Designing a minibinder against an MD-2-related lipid-recognition protein

The binder covers a surface where strands and loops rich in leucine and valine run alongside a patch bearing tryptophan, isoleucine, lysine and arginine. This surface belongs to an MD-2-related lipid-recognition domain-containing protein from Phasmatodea, and the 73-residue minibinder meets it with two helices. All structures and binding outcomes here are computed, not measured.

Target sequence: MAVKSNANIKEGSELSAEVELVRKVIIDELKFNNCSPSPLEDLVQFNDVAVCTTDDGDLLISGSVRNEITLTTPIKASVSMKRKVLGLWVPVPCIKDFGSCDFDDLCTYAMPPEGRCVPLLEEHDIPCHCPIERGNFTLPAGQFRVPGTRWAGILAGNYKGTIKFSHLDQQLACYTATFTLD

Starting binder: HVDIPKDLAVYEARINKANILEQALEEAKKNNGSDSEEARKLEREIDKAIDEHEKFLEKAKKALAEEEARKRQ

The predicted pose of the binder on its target:
Amino acid sequence: MAVKSNANIKEGSELSAEVELVRKVIIDELKFNNCSPSPLEDLVQFNDVAVCTTDDGDLLISGSVRNEITLTTPIKASVSMKRKVLGLWVPVPCIKDFGSCDFDDLCTYAMPPEGRCVPLLEEHDIPCHCPIERGNFTLPAGQFRVPGTRWAGILAGNYKGTIKFSHLDQQLACYTATFTLD
Amino acid sequence: HVDIPKDLAVYEARINKANILEQALEEAKKNNGSDSEEARKLEREIDKAIDEHEKFLEKAKKALAEEEARKRQ
């Protein structure tokens, strides 16, 4: 979804109101750490993960992943997330795939759903459809568009969470993250 | 005096309301179209809910800051 920034709504207060109603969220200070009991035995291992926001509000993502096995449907993900409110960490419920969400099968999020992967992924030989082959895959720097939201000002704050990946009740990976939204 | 547990309960209620409104908006767009009157009404309800939540947070943060200032005296 794109923000419509038409100048026909007059320059002064109307532009300021539209910016406050819909804007892109900025991600800062991402820290991403393994939380598995035996990290070297993980079937999926992430390394050097970095996420930040460009000046235009898009995501810039880099990192690598090593799959010790071929990853097949279903690939479940479970996110438990908290944010700091009035000095205390409170749970963030799942709202439109943000927050403490459960994803039954990440394979359904392939883009495009069928056919050749987007050029960025093809350029680096990164698979985008399940089954995902075993191997080591690196994304040096990928820019991704993110739609703006009316909730950007309310989402601003400090966050921490845990994401666990599994396949048929077998844990694939566990990671914790802390980050700031602006 | 500031009542943090009470303020957190209000925060949670407002977040739950926001979730319900967003779900209703998505259903309205699916059933009646993105430019429908039903969708536009829900967008206005969402904007109002956002404004109320921001005002609530600003008031709660100000009250907490004032209480902390009194404790330093």
């Amino acid at each position: 979804m794109a923000v419509k920034s038409n100048a026909n709504i007059k320059e002064g207060s109307e532009l300021s109101a539209e910016v406050e109603l819909v804007r892109k969220v900025i991600i800062d200070e991402l820290k991403f750490n393994n939380c598995s009991p035996s990290p070297l035995e993980d079937l999926v291992q992430f390394n050097d993960v970095a996420v930040c926001t460009t000046d235009d509000g898009d995501l810039l993502i880099s990192g690598s992943v090593r799959n010790e096995i071929t990853l097949t449907t279903p690939i479940k993900a479970s996110v438990s997330m908290k944010r700091k409110v009035l000095g205390l960490w409170v749970p963030v419920p799942c709202i439109k795939d943000f927050g403490s969400c459960d994803f039954d099968d990440l394979c359904t999020y392939a883009m495009p759903p069928e056919g050749r992967c987007v050029p960025l992924l093809e350029e680096h030989d990164i698979p985008c459809h399940c089954p995902i082959e075993r191997g080591n895959f690196t994304l040096p720097a990928g820019q991704f568009r993110v739609p703006g939201t009316r909730w950007a000002g309310i989402l601003a704050g400090n966050y921490k969470g845990t994401i666990k990946f599994s396949h048929l009740d077998q844990q694939l990976a566990c990671y914790t993250a802390t980050f700031t939204l602006d | 005096h500031v009542d943090i547990p009470k303020d957190l309960a209000v925060y949670e209620a407002r977040i739950n309301k926001a979730n319900i409104l967003e779900q209703a908006l998505e259903e309205a767009k699916k059933n009646n179209g993105s430019d429908s009157e039903e969708a536009r009404k829900l967008e206005r309800e969402i904007d109002k809910a956002i404004d109320e939540h921001e005002k609530f947070l600003e008031k709660a943060k100000k009250a907490l800051a004032e209480e902390e200032a009194r404790k330093r005296q």

Each round makes replacements in the parent sequence, the best binder so far, and is judged against it.

What happens with Leu8Gly and Tyr11Arg? The pair is predicted to weaken binding greatly. In the parent's first helix, both residues rest on target Val85 and Val90, with Leu8 also reaching Leu88. The variant has no reliable pose, plausibly because glycine removes a nonpolar side chain and arginine brings charge to a greasy surface.

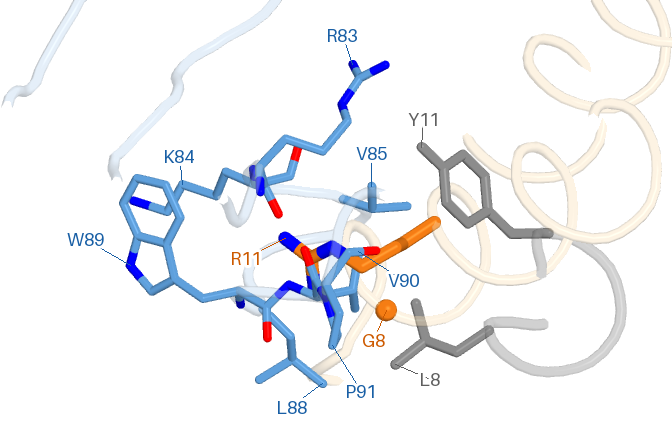
Leu8Gly and Tyr11Arg on the parent's pose near target Val85, Leu88 and Val90, with old side chains gray, new ones orange and target residues blue. Dashes in these pictures mark polar contacts in a single prediction; the text counts only contacts that most of the models share.

How does Glu43Asp in the second helix fare? It is computed to be favorable and enters the parent sequence. Glu43 only grazes target Arg150, whereas aspartate forms a salt bridge and a backbone hydrogen bond with it. The shorter acid seems better placed for this arginine.

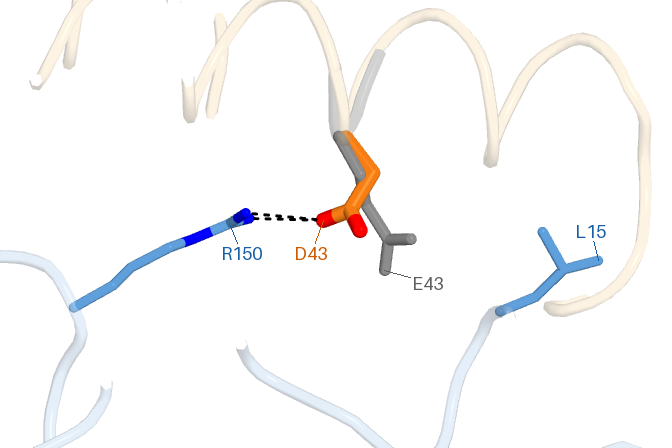
Glu43Asp near target Leu15 and Arg150, with the old binder laid onto the new pose.

What about Ile4Met with Lys61Ile? Predicted binding weakens sharply. Met4 keeps isoleucine's contact with target Leu88 and adds Leu86, while position 61 skims Leu86 both before and after. These contacts do not explain the loss.

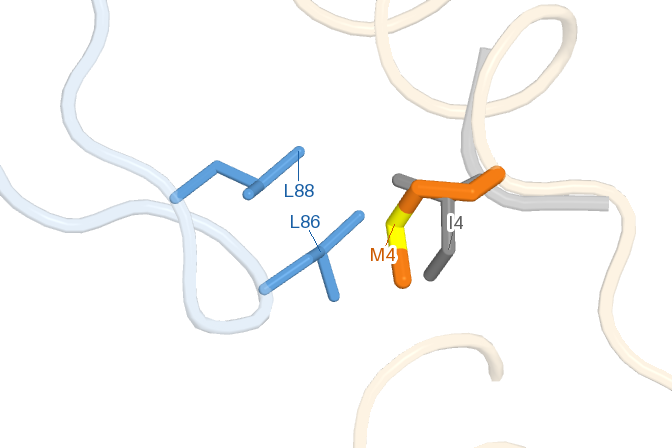
Ile4Met beside target Leu86 and Leu88.

What do Ile46Val and Asp47Asn do? Together they are predicted to strengthen binding, and both are kept. Val46 stays against target Arg150 but leaves Trp151. Asn47 trades a salt bridge with Arg150 for a hydrogen bond and packing, and removes a negative charge near target Glu20, which may relieve repulsion. Binder Asn19 also gains a hydrogen bond to the target's Cys94 backbone.

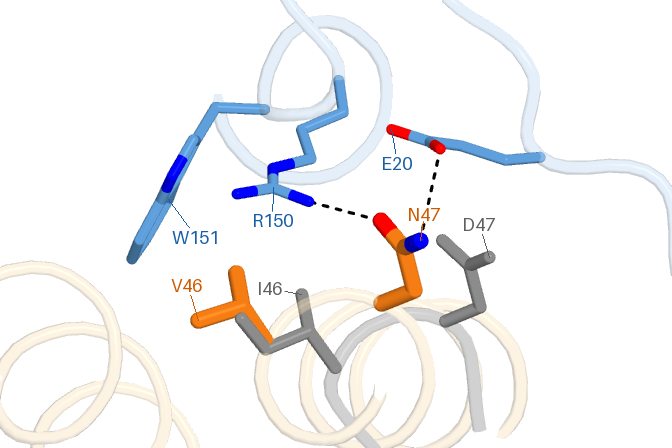
Asp47Asn and Ile46Val near target Glu20, Arg150 and Trp151.

How do Ala18Glu, Glu22Lys and Val46Ile fare? The combination is computed to be highly unfavorable, with no dependable pose. In the parent, Ala18 sits against target Trp151, Val46 against Arg150, and Glu22 forms salt bridges with Lys96 and Arg150. Reversing that charge is a likely cause, though crowding the tryptophan with glutamate could contribute.

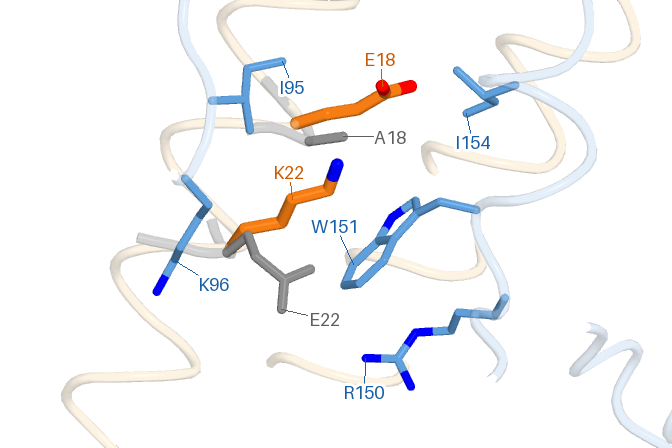
Glu22Lys and Ala18Glu near target Lys96, Arg150 and Trp151.

And Tyr11Asp, Ile15Val and Val46Ile? These are predicted to weaken binding severely, and the pose is again uncertain. The parent's residues lie against target Val85, Ile95 and Arg150, respectively. Earlier parents accommodate Ile46, so suspicion falls more on a charge beside Val85 or the shorter side chain at 15.

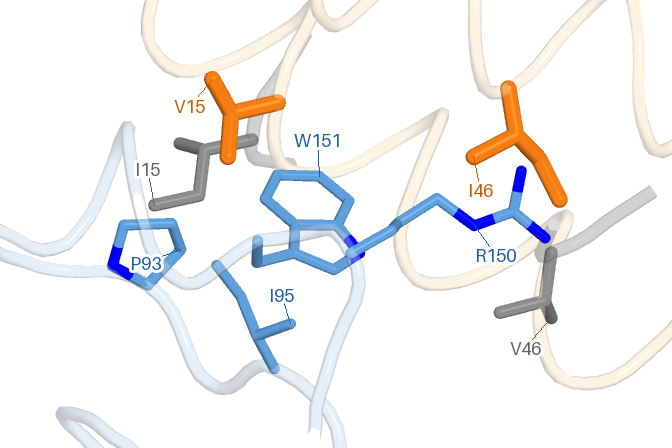
Ile15Val and Val46Ile near target Pro93, Ile95, Arg150 and Trp151.

What follows from Tyr11His, Glu26Asp and Asp51Leu? The set is computed to be favorable, and all three are carried forward. His11 retains tyrosine's contact with target Val85. Asp26 forms a salt bridge with Lys96, which Glu26 hardly reaches in the parent. Leu51 meets target Leu21, where aspartate has no steady partner. Both charge pairing and added nonpolar contact could help.

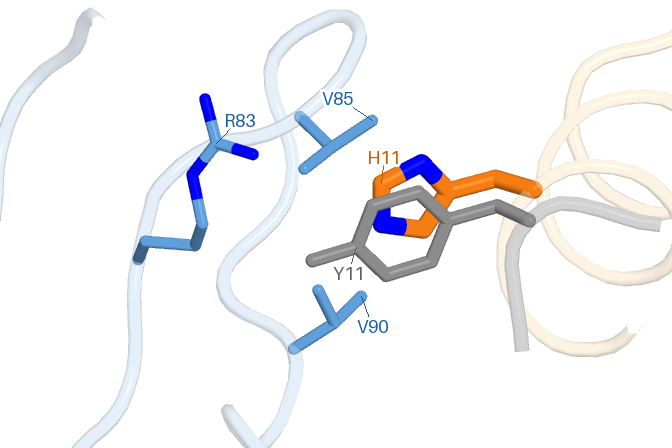
Tyr11His beside target Arg83, Val85 and Val90.

What is the effect of Asn16Glu, Ile50Thr and Leu57Phe? A large drop in binding is predicted. Position 16 loses its faint contact with target Pro93, and position 57 moves from Ile154 to Val85 and Leu86. Ile50 nestles against Arg150, Trp151 and Ile154, but the smaller, polar threonine only brushes them, a plausible source of the loss.

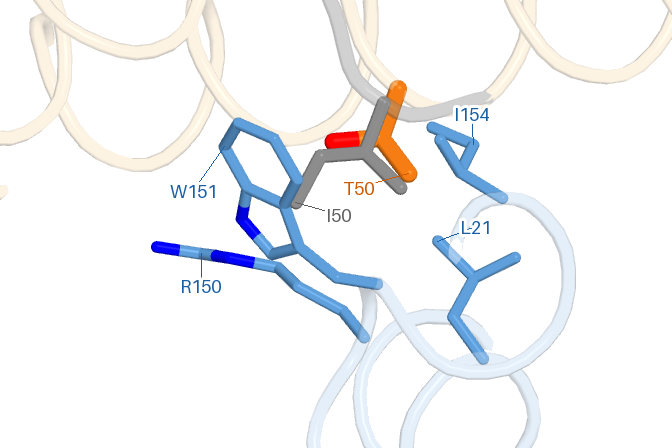
Ile50Thr among target Leu21, Arg150, Trp151 and Ile154.

How does Asn19Ile with Leu64Met compare? The pair is computed to be unfavorable. Met64 touches target Leu86 as leucine does. Ile19 keeps Ile95 and adds Pro93, but its side chain cannot make asparagine's hydrogen bond to the Cys94 backbone.

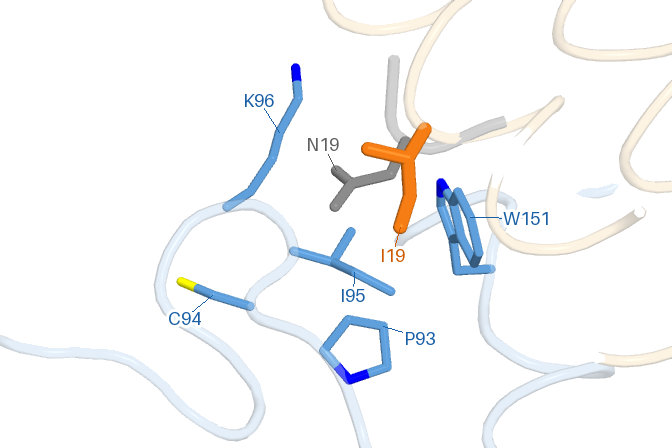
Asn19Ile near target Pro93, Cys94 and Ile95.

What does Asn19Phe do alone? It is predicted to weaken binding. The ring lies on target Ile95, but the Cys94 hydrogen bond disappears, as do the contacts of binder Leu8 with Leu86 and binder Ile15 with Pro93. Both replacements at 19 suggest that nonpolar bulk cannot make up for that bond.

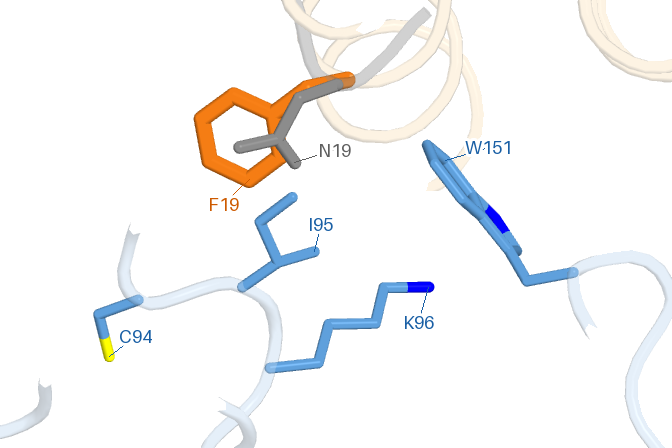
Asn19Phe near target Cys94, Ile95 and Lys96.

Where does Glu54Gln lead? Predicted binding is essentially unchanged, and the parent stays. Glutamate leans on target Ile154, while glutamine lightly touches Leu21, Gly153 and Ile154. The charge here appears dispensable.

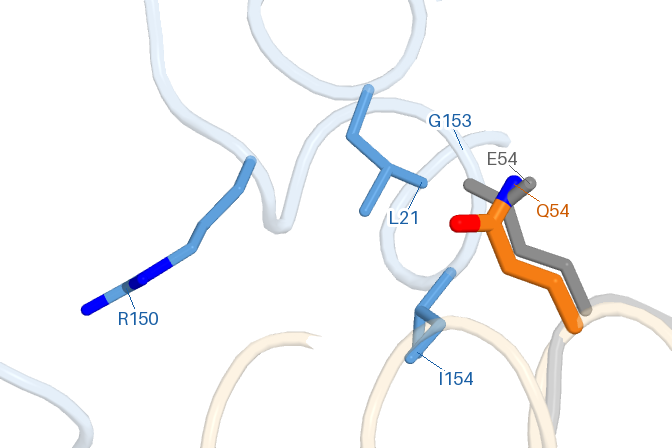
Glu54Gln near target Leu21, Gly153 and Ile154.

What happens with His11Tyr? This reversal is computed to be unfavorable. Either ring contacts target Val85, but with tyrosine, binder Leu8 loses Leu86 and binder Ile15 shifts from Pro93 to Ile95 and Trp151. The smaller histidine may seat the helix better, and probably contributes to the earlier three-replacement gain.

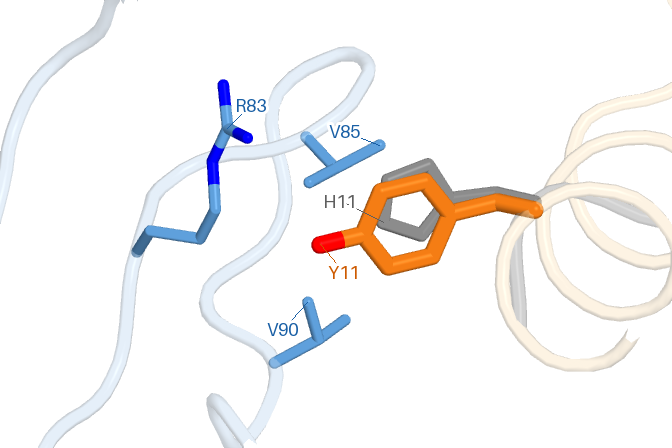
His11Tyr beside target Arg83, Val85 and Val90.

What about Leu8Ala? Weaker binding is predicted. Leucine fits against target Val85, Leu86, Leu88 and Val90, whereas alanine scarcely reaches the last three. New contacts from binder Ile4 to Leu88 and binder His11 to Arg83 apparently do not compensate.

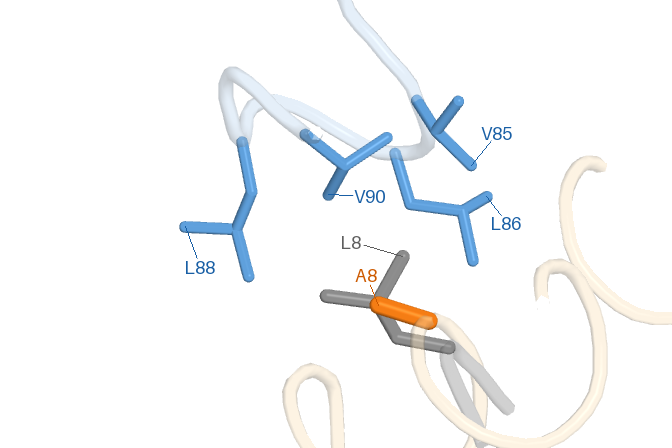
Leu8Ala among target Val85, Leu86, Leu88 and Val90.

And Leu8Phe? It is computed to be unfavorable. Of leucine's partners on the target, the ring keeps only Val90. With both a smaller and a larger side chain losing contacts, shape seems to matter as well as hydrophobicity.

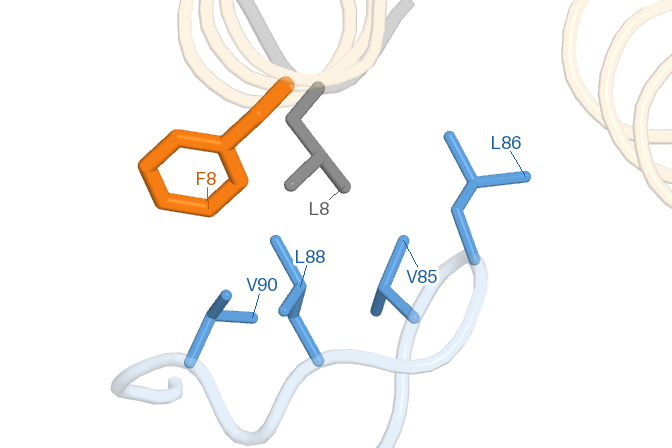
Leu8Phe among target Val85, Leu86, Leu88 and Val90.

How do Ile4Gln, Ser34Ile and Leu64Glu fare? They are predicted to weaken binding markedly. Gln4 exchanges light nonpolar contacts for a hydrogen bond to the target's Leu86 backbone, and loop position 34 has no steady contact either way. Glu64 only grazes Leu86 and Gly87, so losing leucine's cover over Leu86 may be costly. Binder Asn19 also loses its Cys94 bond.

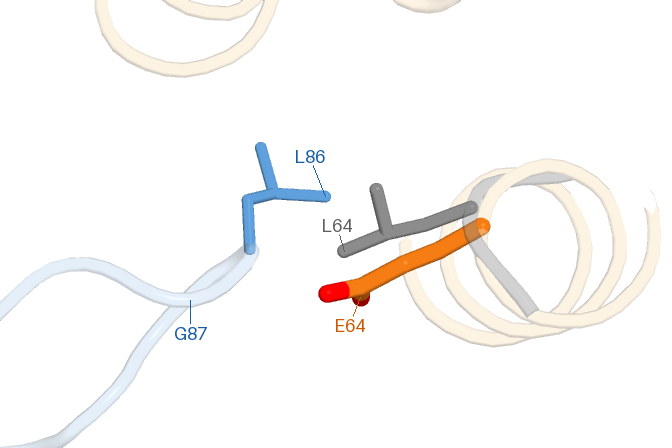
Leu64Glu near target Leu86 and Gly87, with the old binder laid onto the new pose.

What comes of Ala18Arg and Asp26His? The pair is computed to be strongly unfavorable. Arg18 still touches target Trp151, but His26 gives up aspartate's salt bridge with Lys96. Binder Glu22 loses its own bridge to that lysine, and Asn19 its Cys94 bond. A more positive binder face probably suits this basic patch poorly.

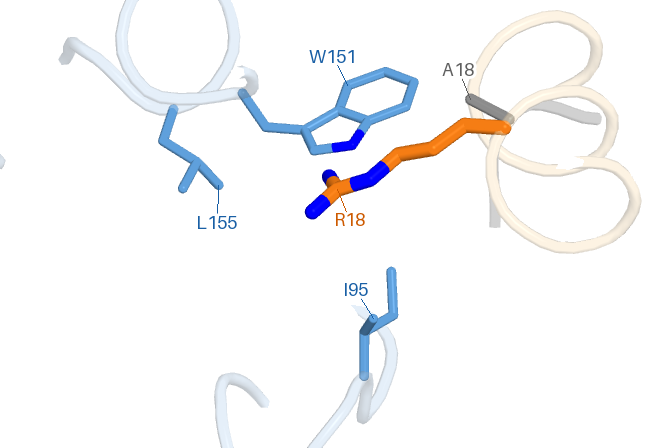
Ala18Arg near target Ile95, Trp151 and Leu155.

What do Asn47Asp, Ile50Val and Ala60Thr do? Binding is predicted to weaken greatly, and the pose shifts. Asp47 regains a salt bridge with target Arg150 but loses asparagine's contact with Glu18 and returns charge to an acidic neighborhood. Val50 no longer reaches Ile154, Thr60 loosens alanine's contact with Leu86, and the Cys94 bond is lost. No single replacement can be blamed.

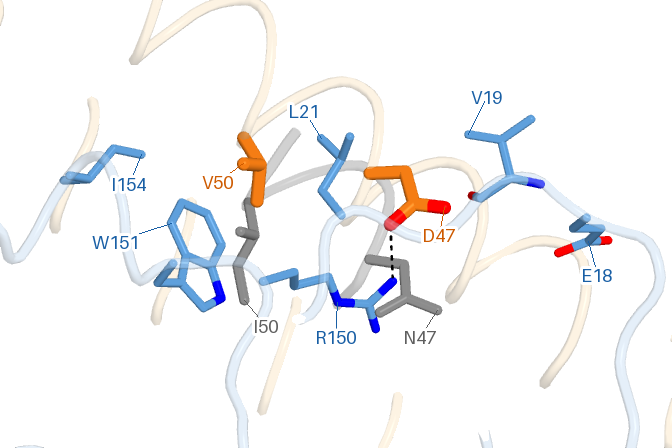
Ile50Val and Asn47Asp near target Glu18, Arg150, Trp151 and Ile154.

The best design overall carries Glu43Asp, Ile46Val, Asp47Asn, Tyr11His, Glu26Asp and Asp51Leu. It is predicted to bind far more strongly than the starting binder, with a confidently modelled interface.

Final binder: HVDIPKDLAVHEARINKANILEQALDEAKKNNGSDSEEARKLDREVNKAILEHEKFLEKAKKALAEEEARKRQ

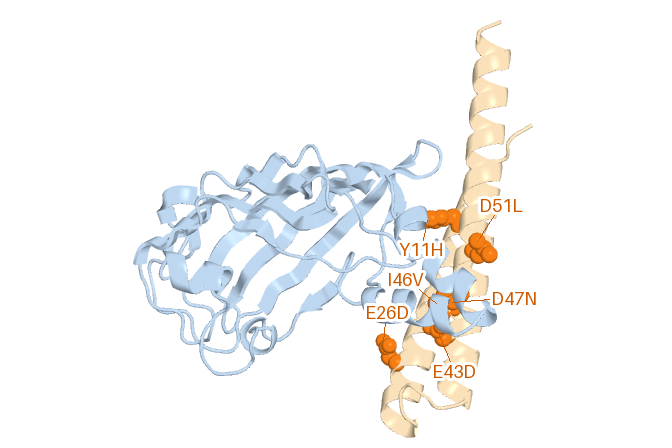
The final complex, with the target pale blue, the binder pale orange and side chains that differ from the start as orange spheres.

The predictions favor a binder that combines well-fitted nonpolar side chains with acids facing the target's basic residues. Single replacements give the clearest guidance: leucine at binder position 8 for the patch from Val85 to Val90, histidine over tyrosine at 11, asparagine at 19 for the Cys94 backbone, and aspartate at 43 for Arg150. Position 54 accepts glutamate or glutamine.

Grouped replacements suggest, less firmly, keeping binder Glu22 and Asp26 opposite Lys96, a small Ala18 against Trp151, and Val46 and neutral Asn47 beside Arg150. They also favor binder Ile50 against Trp151 and Ile154, Leu51 on Leu21, and Ala60 and Leu64 on Leu86. The changes to avoid, on these predictions, are resizing position 8, making 19 nonpolar, shrinking 50, bringing positive charge toward Lys96 and Arg150, and placing charged side chains against Val85 or Leu86.